The target was an MmcQ/YjbR family DNA-binding protein from Pseudomonadota.

Target sequence: MDEPALRDCALAWPGVSAEIKWQDDLVFSVDAKMFCVLSVRGPQAGRVSFKVDDHRFLELTGQPGFAPAPYLARARWVQVSAPDALPGEQLRMFVRRSYELVRGKLSKRRQRELID

Starting nanobody binder: QVQLQESGGGLVQPGGSLRLSCAASGFNFSDSFLYWVRQAPEKGLEWVSTIIPEKDRTYYADSVKGRFTVSRDNAKNTLYLQMNSLKPEDAAQYYCAKTDDDDDERKPIYRGQGTQVTVSS

The predicted pose of the binder on its target:
């Protein structure tokens, strides 16, 4: 899955927006709360970061190609160095789960409005 | 207050070694996610290494893997970076750093004044 495919997929989800932040990063947010960061230029270009479940963090960051996302490790974000090497739907599934985790921290009313 | 103070930088020839130290206070050191970052002139901050509290697992940028080792001494509240096989591209101001909490935001990191590493032939 590449940048255009990620945009097409994630922007279809309720409440999602995307914008460039920090000069180099395409940031996907639900209600202004980020859930996925794709580095689009610079030395990190091509890397993707997202939130994972607490219980999966140590498992995933022990695998090749996964690491704690810089500065976001305490929040249980991981970074994938070669997202195109992941099996077909796996990146989409990770990014969808991150969206759900971040959406789940919104107000209960807003969560109900965003359920698809 | 979070305080971080880096030391151990200096001038070294290519292939040489240095050990950086970071003295920390004002937070629960052993339970913290800690980072080494660096900044070369006219460049942004570059992430170098992370150590997490879970079994002190360590992670490295590709550019330093196999050459740098992060560790910490919880009894002394001190973070270390052992740098071996130094290259000219490793020359930078080095900082130890911490983020504040569990938020899903890239908040400003806490860091000290830094320590300069210079690699010259």
């Amino acid at each position: 899955m590449d940048e255009p495919a990620l945009r097409d997929c994630a922007l279809a989800w309720p409440g999602v927006s995307a914008e460039i932040k920090w000069q180099d990063d395409l940031v996907f947010s639900v209600d202004a709360k980020m859930f996925c960061v794709l580095s689009v230029r610079g030395p990190q270009a091509g890397r993707v970061s997202f939130k994972v479940d607490d219980h999966r963090f140590l498992e995933l960051t022990g695998q090749p190609g996964f690491a704690p996302a810089p500065y976001l490790a305490r929040a249980r974000w991981v970074q994938v160095s070669a997202p195109d090497a992941l099996p077909g739907e796996q990146l989409r599934m990770f990014v969808r789960r991150s969206y759900e985790l971040v959406r789940g921290k919104l107000s209960k009313r807003r969560q109900r409005e965003l359920i698809d | 207050q979070v305080q971080l103070q880096e030391s151990g930088g200096g001038l070294v020839q290519p292939g040489g070694s240095l050990r950086l130290s970071c003295a920390a206070s004002g937070f629960n050191f052993s339970d913290s996610f800690l980072y080494w970052v660096r900044q070369a002139p006219e460049k942004g901050l570059e992430w170098v290494s992370t150590i997490i509290p879970e079994k002190d697992r360590t992670y490295y940028a590709d550019s330093v893997k196999g050459r740098f080792t992060v560790s910490r001494d919880n009894a002394k509240n001190t973070l270390y970076l052992q740098m071996n096989s130094l290259k000219p591209e490793d020359a930078a101001q080095y900082y130890c750093a911490k983020t504040d909490d569990d938020d899903d935001e890239r908040k400003p990191i806490y860091r000290g004044q830094g320590t300069q590493v210079t690699v010259s032939s």

Every structure described here, and every gain, loss or tie in binding, was a computational estimate and not a measurement.

The first trial gave the binder aspartate in place of Phe33, phenylalanine in place of Tyr35 and aspartate in place of Glu105. On the target, Phe33 had touched Ala73 and Arg74, Tyr35 had touched Pro70 and Tyr71, and Glu105 had paired with Lys33. This binder was predicted to stick far worse than the starting design. It could not be placed reliably on the target, so no single replacement could be blamed.

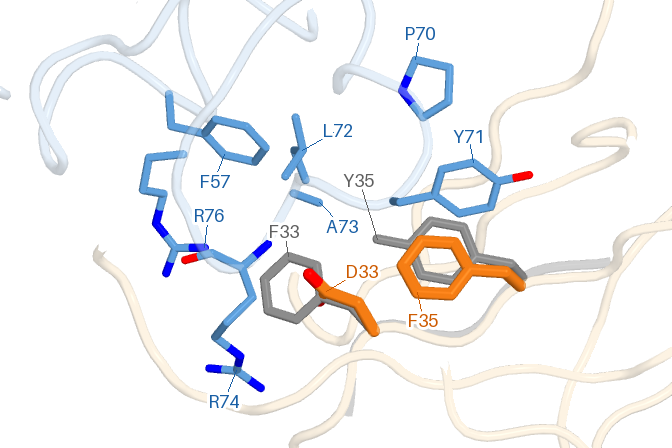
Aspartate in place of Phe33 and phenylalanine in place of Tyr35 near target Tyr71, Ala73 and Arg74, with old side chains gray, new ones orange and target residues blue. These views use one predicted model apiece and draw its polar contacts as dashes; a bond that most other predictions lack is treated as absent in the text.

The binder was next altered by tyrosine in place of Phe33, the ring resting on target Ala73 and Arg74. Its predicted grip tightened, and this became the best design so far. Tyr33 kept that packing and hydrogen-bonded to target Arg76, while binder Asp101 gained a salt bridge to target Arg74. The hydroxyl probably helped by adding a polar contact without sacrificing the ring.

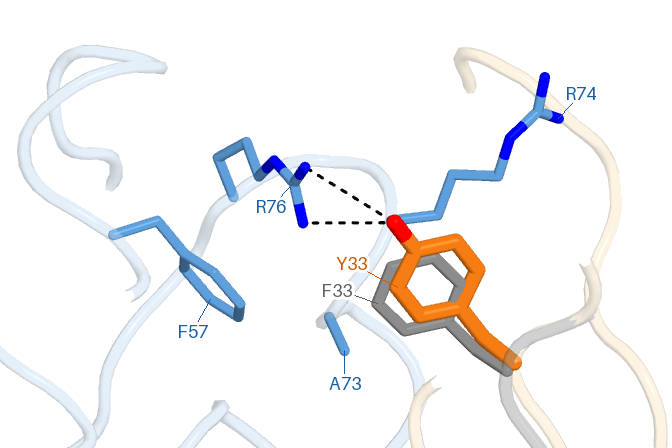
Tyrosine in place of Phe33, with target Ala73, Arg74 and Arg76.

Serine was then introduced in place of Glu54, which had lain against target Leu58 and formed a salt bridge with target Arg76. The prediction showed much looser binding. Ser54 still touched Leu58, which pointed to the lost charge pair as the likely cost.

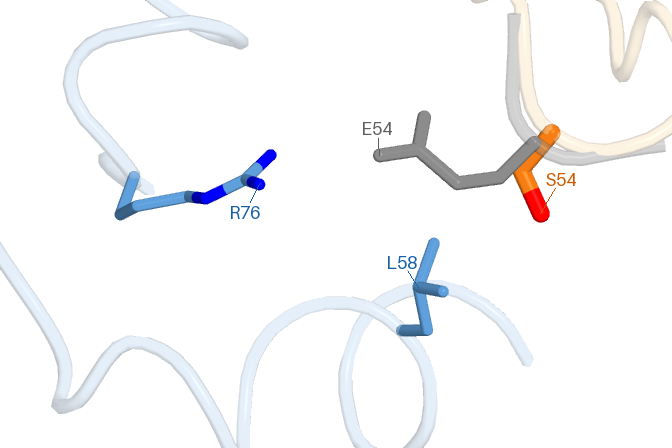
Serine in place of Glu54, with target Leu58 and Arg76.

The fourth trial changed CDR3, the binder's third binding loop, with aspartate in place of Thr99, asparagine in place of Asp104 and proline in place of Arg106. On the target, Thr99 had grazed Tyr71, Asp104 had paired with Lys51 and Lys105, and Arg106 had touched Trp22 and paired with Asp25. This binder was predicted to stick better, and all three replacements were carried forward with Tyr33.

Asp99 now met target Arg74, and Asn104 touched target Lys33 while hydrogen-bonding to the backbone of neighboring Ala32 and Met34. Pro106 nestled against target Trp22, Met34 and Leu72, a nonpolar patch that plausibly suited its compact ring. The credit could not be divided among the three.

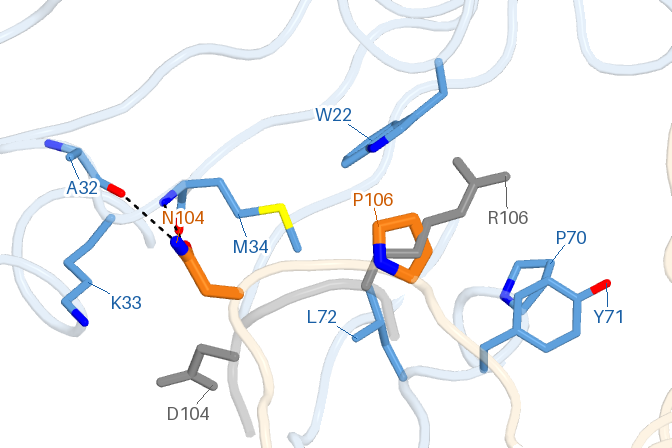
Asparagine in place of Asp104 and proline in place of Arg106, with target Trp22, Ala32, Lys33, Met34 and Leu72.

The binder was then given isoleucine in place of Tyr35 and alanine in place of Pro108, both of which had touched target Tyr71. Its modelled grip loosened. Ile35 still reached Tyr71, but Ala108 made no lasting contact, and binder Asn104 lost its bonds to the target backbone. The smaller side chains may have supported the loop less well.

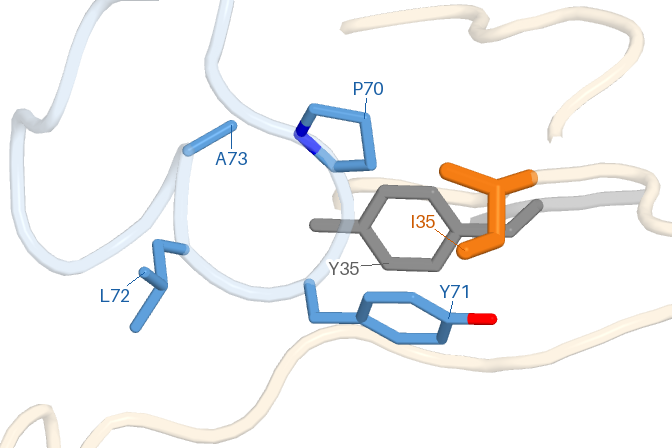
Isoleucine in place of Tyr35, with target Pro70, Tyr71 and Ala73.

Next came tyrosine in place of Asp101, the salt-bridge partner of target Arg74, and isoleucine in place of Glu105, which had leaned on target Trp22. The computed result was looser binding. Tyr101 touched Arg74 but offered no opposite charge, and Ile105 found no stable partner. Either loss could have mattered.

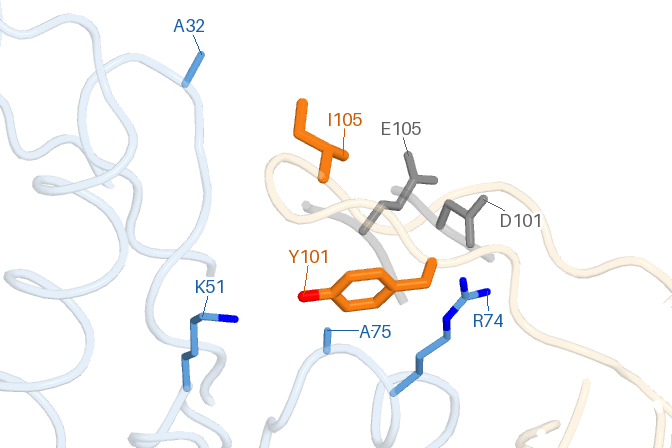
Tyrosine in place of Asp101 and isoleucine in place of Glu105 near target Ala32 and Arg74, with the old binder laid onto the new pose.

The seventh trial put glycine in place of Lys55, asparagine in place of Arg57 and leucine in place of Pro108. Lys55 had made no consistent contact, Arg57 had touched target Leu58 and hydrogen-bonded to its backbone, and Pro108 had touched target Tyr71. This binder was predicted to stick far worse than the best design so far. Leu108 kept the Tyr71 contact, but Gly55 and Asn57 held nothing. The binder shifted and its Glu54 lost the salt bridge to target Arg76, probably part of the cost.

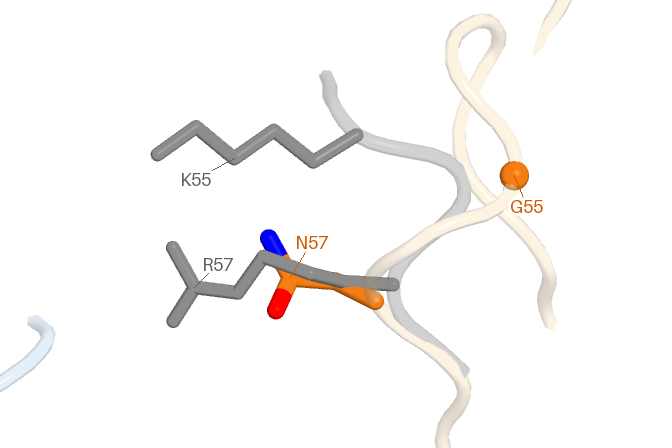
Glycine in place of Lys55 and asparagine in place of Arg57, with the old binder laid onto the new pose and no target residue close enough to draw.

The binder was next altered by tryptophan in place of Tyr33 and tyrosine in place of both Asp103 and Glu105. On the target, Tyr33 had engaged Ala73, Arg74 and Arg76, Asp103 had touched Ala75, and Glu105 had touched Trp22. The predicted grip loosened greatly. No trustworthy structure emerged, so crowding by the larger rings remained only a guess.

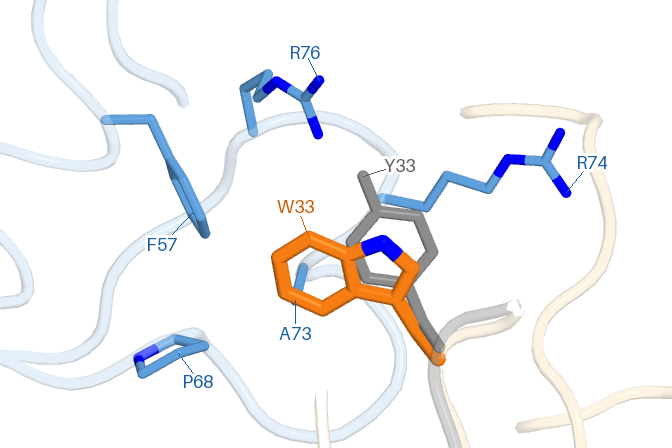
Tryptophan in place of Tyr33, with target Phe57, Ala73, Arg74 and Arg76.

When leucine was introduced in place of Pro106, which had sat against target Trp22, Met34 and Leu72, the prediction was looser binding. Leu106 touched the same residues, but binder Asn104 lost its hold on target Ala32, Lys33 and Met34. Proline restricts the backbone, so it may have been shaping the loop as well as covering the patch.

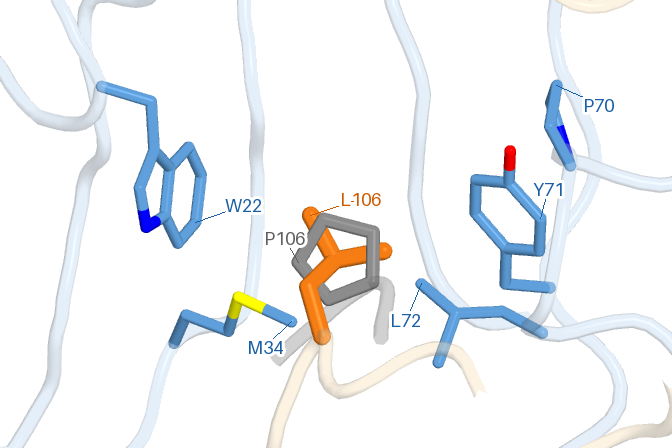
Leucine in place of Pro106, with target Trp22, Met34 and Leu72.

The tenth trial combined asparagine in place of Arg57, proline in place of Lys107 and arginine in place of Pro108. Arg57 had held target Leu58, while Lys107 had brushed target Tyr71 and Pro108 had rested on it. This binder was predicted to stick about as well as the best design so far, and was not carried forward. Asn57 only grazed Leu58 and Arg108 had no regular partner, but Pro107 met target Leu72. The binder shifted, gaining hydrogen bonds to target Ala69 and Gln44 that may have offset its losses.

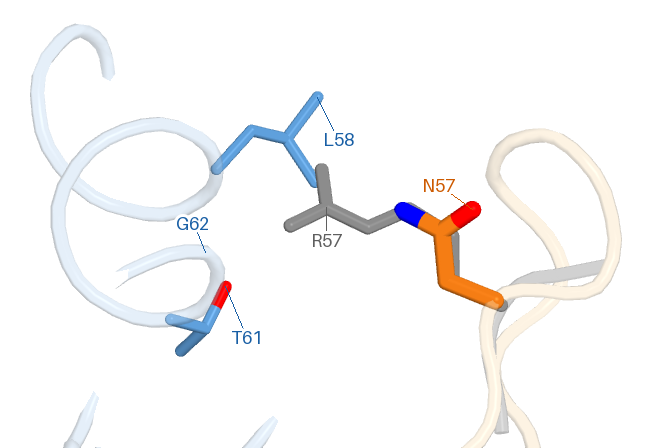
Asparagine in place of Arg57, with target Leu58, Thr61 and Gly62.

The binder then received tyrosine in place of Asp99, aspartate in place of Asn104 and alanine in place of Pro106. The old residues had touched, respectively, target Arg74, the stretch from Ala32 to Met34, and the Trp22 patch. The computed grip loosened sharply. There was no dependable structure to explain why, though all three replacements from the fourth trial had been removed.

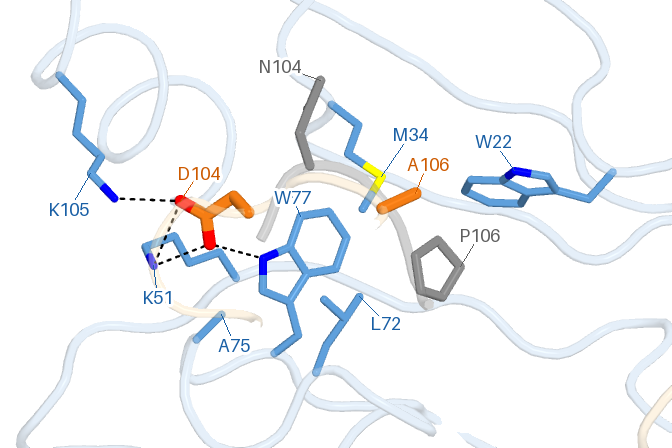
Aspartate in place of Asn104 and alanine in place of Pro106, with target Trp22, Met34, Lys51 and Leu72.

The twelfth trial introduced asparagine in place of Arg57, phenylalanine in place of Asn104 and isoleucine in place of Glu105. These positions had contacted target Leu58, Ala32 through Met34, and Trp22, respectively. The model showed looser binding. Ile105 kept Trp22, but Asn57 scarcely reached Leu58, and Phe104 lay against target Arg74 and Ala75. Its ring could not make asparagine's hydrogen bonds, which may have contributed.

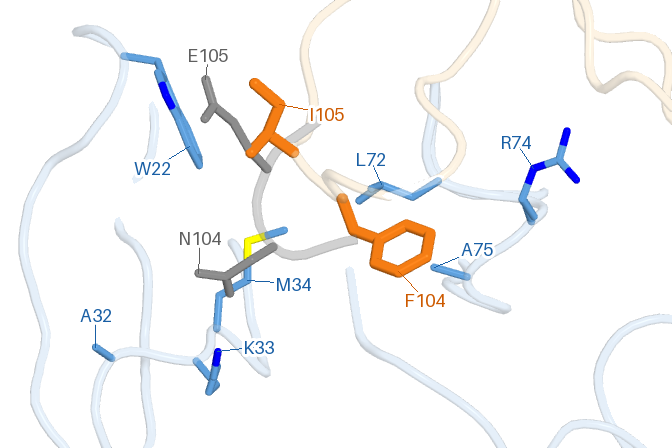
Phenylalanine in place of Asn104 and isoleucine in place of Glu105, with target Trp22, Met34, Arg74 and Ala75.

Another trial paired asparagine in place of Arg57, the partner of target Leu58, with leucine in place of Pro108, the partner of target Tyr71. This binder was expected to stick far worse. Leu108 still met Tyr71, but Asn57 made only glancing contact, and binder Asp99, Asp103 and Asn104 each lost an interaction. A weaker hold on Leu58 and a disturbed CDR3 were both plausible causes.

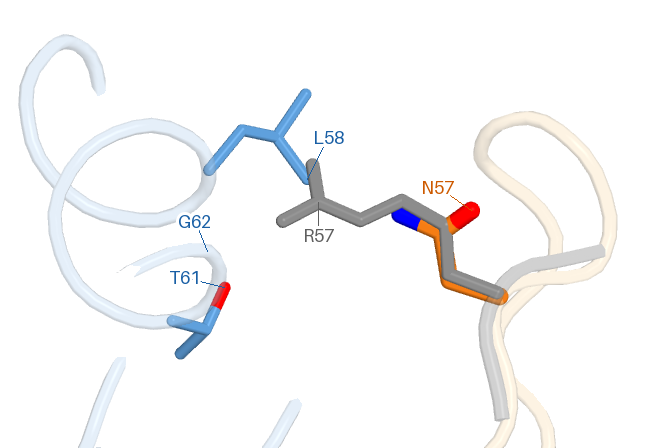
Asparagine in place of Arg57, beside target Leu58 and Thr61.

The binder was then altered by the same pair plus glycine in place of Asp56, which had no settled contact with the target. Its predicted grip was again far looser than that of the best design so far. None of the new residues held the target steadily, and binder Asn104 lost its bonds to the target backbone. Any flexibility added by glycine apparently did not compensate.

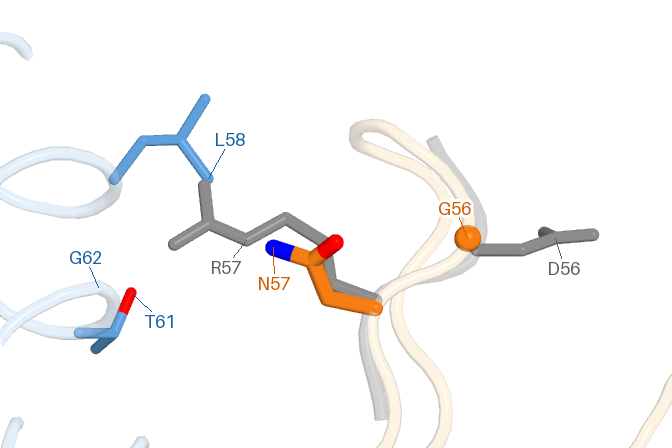
Glycine in place of Asp56 and asparagine in place of Arg57, with target Leu58, Thr61 and Gly62.

With lysine introduced in place of Glu54, which had touched target Leu58 and paired with target Arg76, the calculation gave much looser binding. Lys54 kept the Leu58 contact but not the salt bridge. Since neutral serine and positive lysine had both fared badly, the negative charge was probably what this position needed.

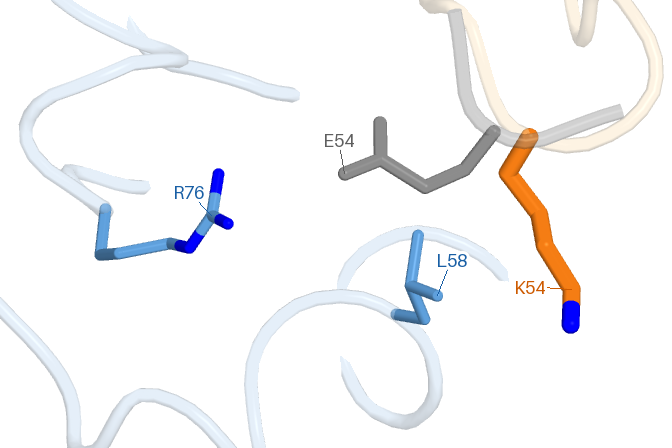
Lysine in place of Glu54, with target Leu58 and Arg76.

The sixteenth trial put glutamate in place of Arg57, tryptophan in place of Asp103 and valine in place of Pro108, which had touched target Leu58, Ala75 and Tyr71, respectively. This binder was predicted to stick far worse. Trp103 spread across target Lys51, Ala75 and Lys105, but Glu57 and Val108 had no lasting partners, and binder Asp62 lost its salt bridge to target Arg47. The added packing seemingly could not repay those losses.

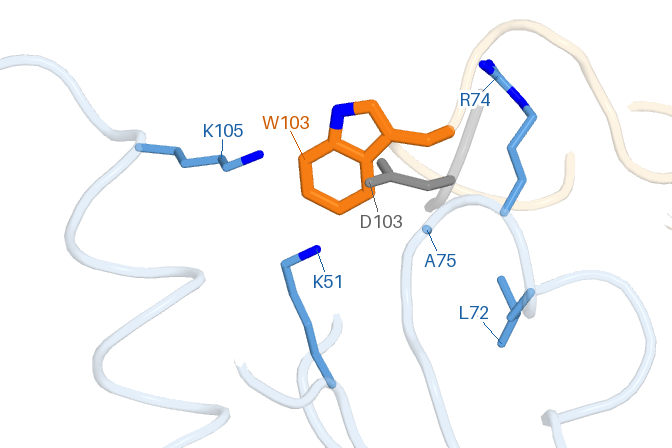
Tryptophan in place of Asp103, with target Lys51, Ala75 and Lys105.

The binder was next given glutamate in place of Asp99, which had touched target Arg74, and aspartate in place of Pro108, which had touched target Tyr71. Its modelled grip loosened. Glu99 made extra contacts, including hydrogen bonds to the target backbone from Leu72 to Arg74, but Asp108 engaged nothing steadily, and binder Asp103 and Asn104 lost interactions. Gains at one residue were probably outweighed along the rest of the loop.

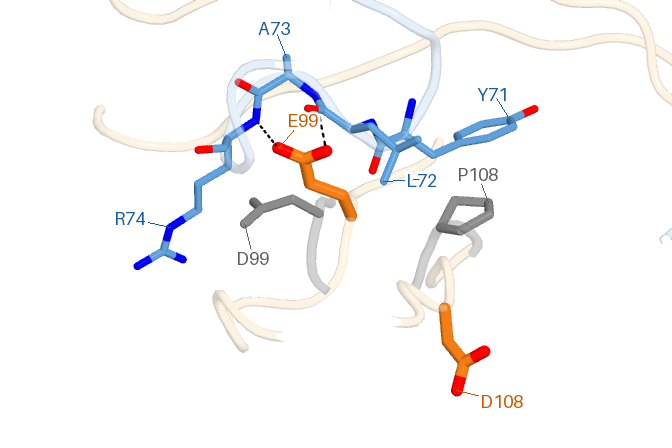
Glutamate in place of Asp99 and aspartate in place of Pro108, with target Tyr71, Leu72, Ala73 and Arg74.

Then came serine in place of Tyr33, methionine in place of Tyr59 and leucine in place of Pro108. On the target, Tyr33 had engaged Ala73, Arg74 and Arg76, Tyr59 had hydrogen-bonded to Thr61 and covered Ala67 and Pro68, and Pro108 had touched Tyr71. The prediction was far looser binding, with no reliable arrangement of the complex. Removing two rings that both packed and hydrogen-bonded was a plausible cause.

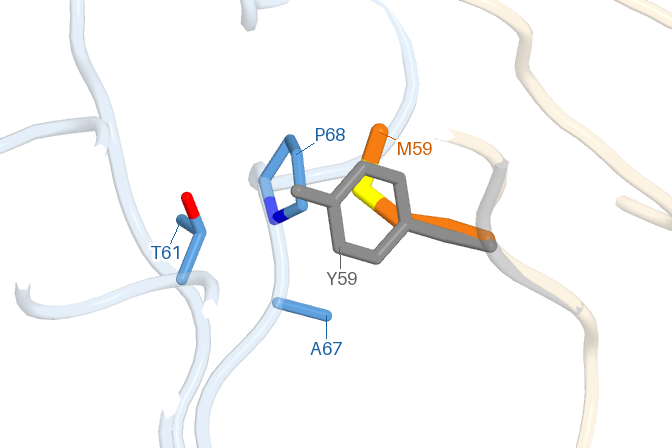
Methionine in place of Tyr59 near target Thr61, Ala67 and Pro68, with the variant laid onto the earlier design's pose.

The nineteenth trial put glycine in place of Asp100, which had no regular target contact, and arginine in place of Pro108, which had rested on target Tyr71. This binder was predicted to stick better, and both replacements were kept. The backbone of Gly100 hydrogen-bonded to target Arg74, while Arg108 made no persistent contact. Binder Arg57 gained hydrogen bonds to target Thr61, binder Glu105 traded target Trp22 for a salt bridge to target Lys21, and binder Asp101 lost its pairing with Arg74. Glycine may have let the loop settle differently, but neither replacement was tested alone.

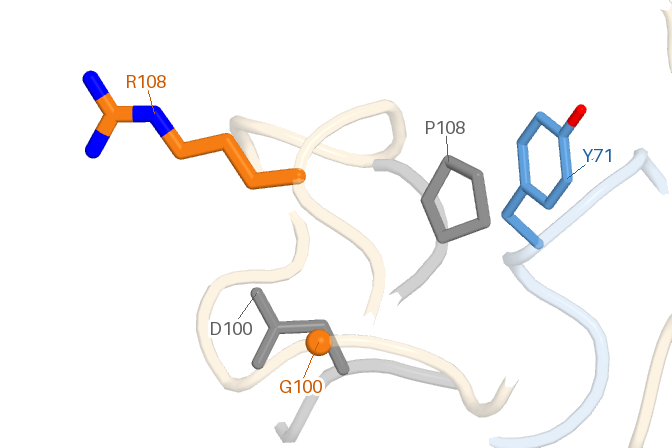
Glycine in place of Asp100 and arginine in place of Pro108, with target Tyr71.

That design was the best overall and was predicted to bind far better than the start, through a confidently modelled interface. It carried Tyr33, Asp99, Gly100, Asn104, Pro106 and Arg108.

Final sequence: QVQLQESGGGLVQPGGSLRLSCAASGFNFSDSYLYWVRQAPEKGLEWVSTIIPEKDRTYYADSVKGRFTVSRDNAKNTLYLQMNSLKPEDAAQYYCAKDGDDDNEPKRIYRGQGTQVTVSS

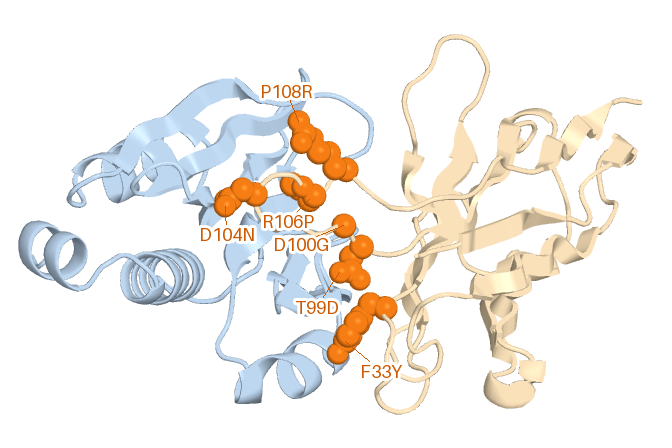
The whole final complex, with the target pale blue, the binder pale orange and the side chains that differ from the start as orange spheres.

Taken together, the predictions favored a binder that met the target's arginines with polar partners and covered its nonpolar patches. The clearest evidence came from single replacements: tyrosine at binder position 33 and glutamate at 54, both engaging target Arg76, and proline at 106 against target Trp22, Met34 and Leu72. Combined replacements gave less direct support for arginine at 57 and tyrosine at 59 around target Leu58 and Thr61, aspartate at 99 and glycine at 100 beside target Arg74, and asparagine at 104 on the backbone of target Met34. Binder Tyr35, Val37, Trp47 and Ile109 gave target Tyr71 aromatic and nonpolar surroundings, and binder Asp62 paired with target Arg47, though none of these was tested alone.

The predictions disfavored removing the negative charge at binder position 54 or exchanging Pro106 for leucine. Combinations that put aspartate, serine or tryptophan at 33, or a bulky ring at 103, also fared poorly, as did most that replaced Arg57. New contacts seldom improved predicted binding when they came at the expense of the hydrogen bonds made by binder Asn104.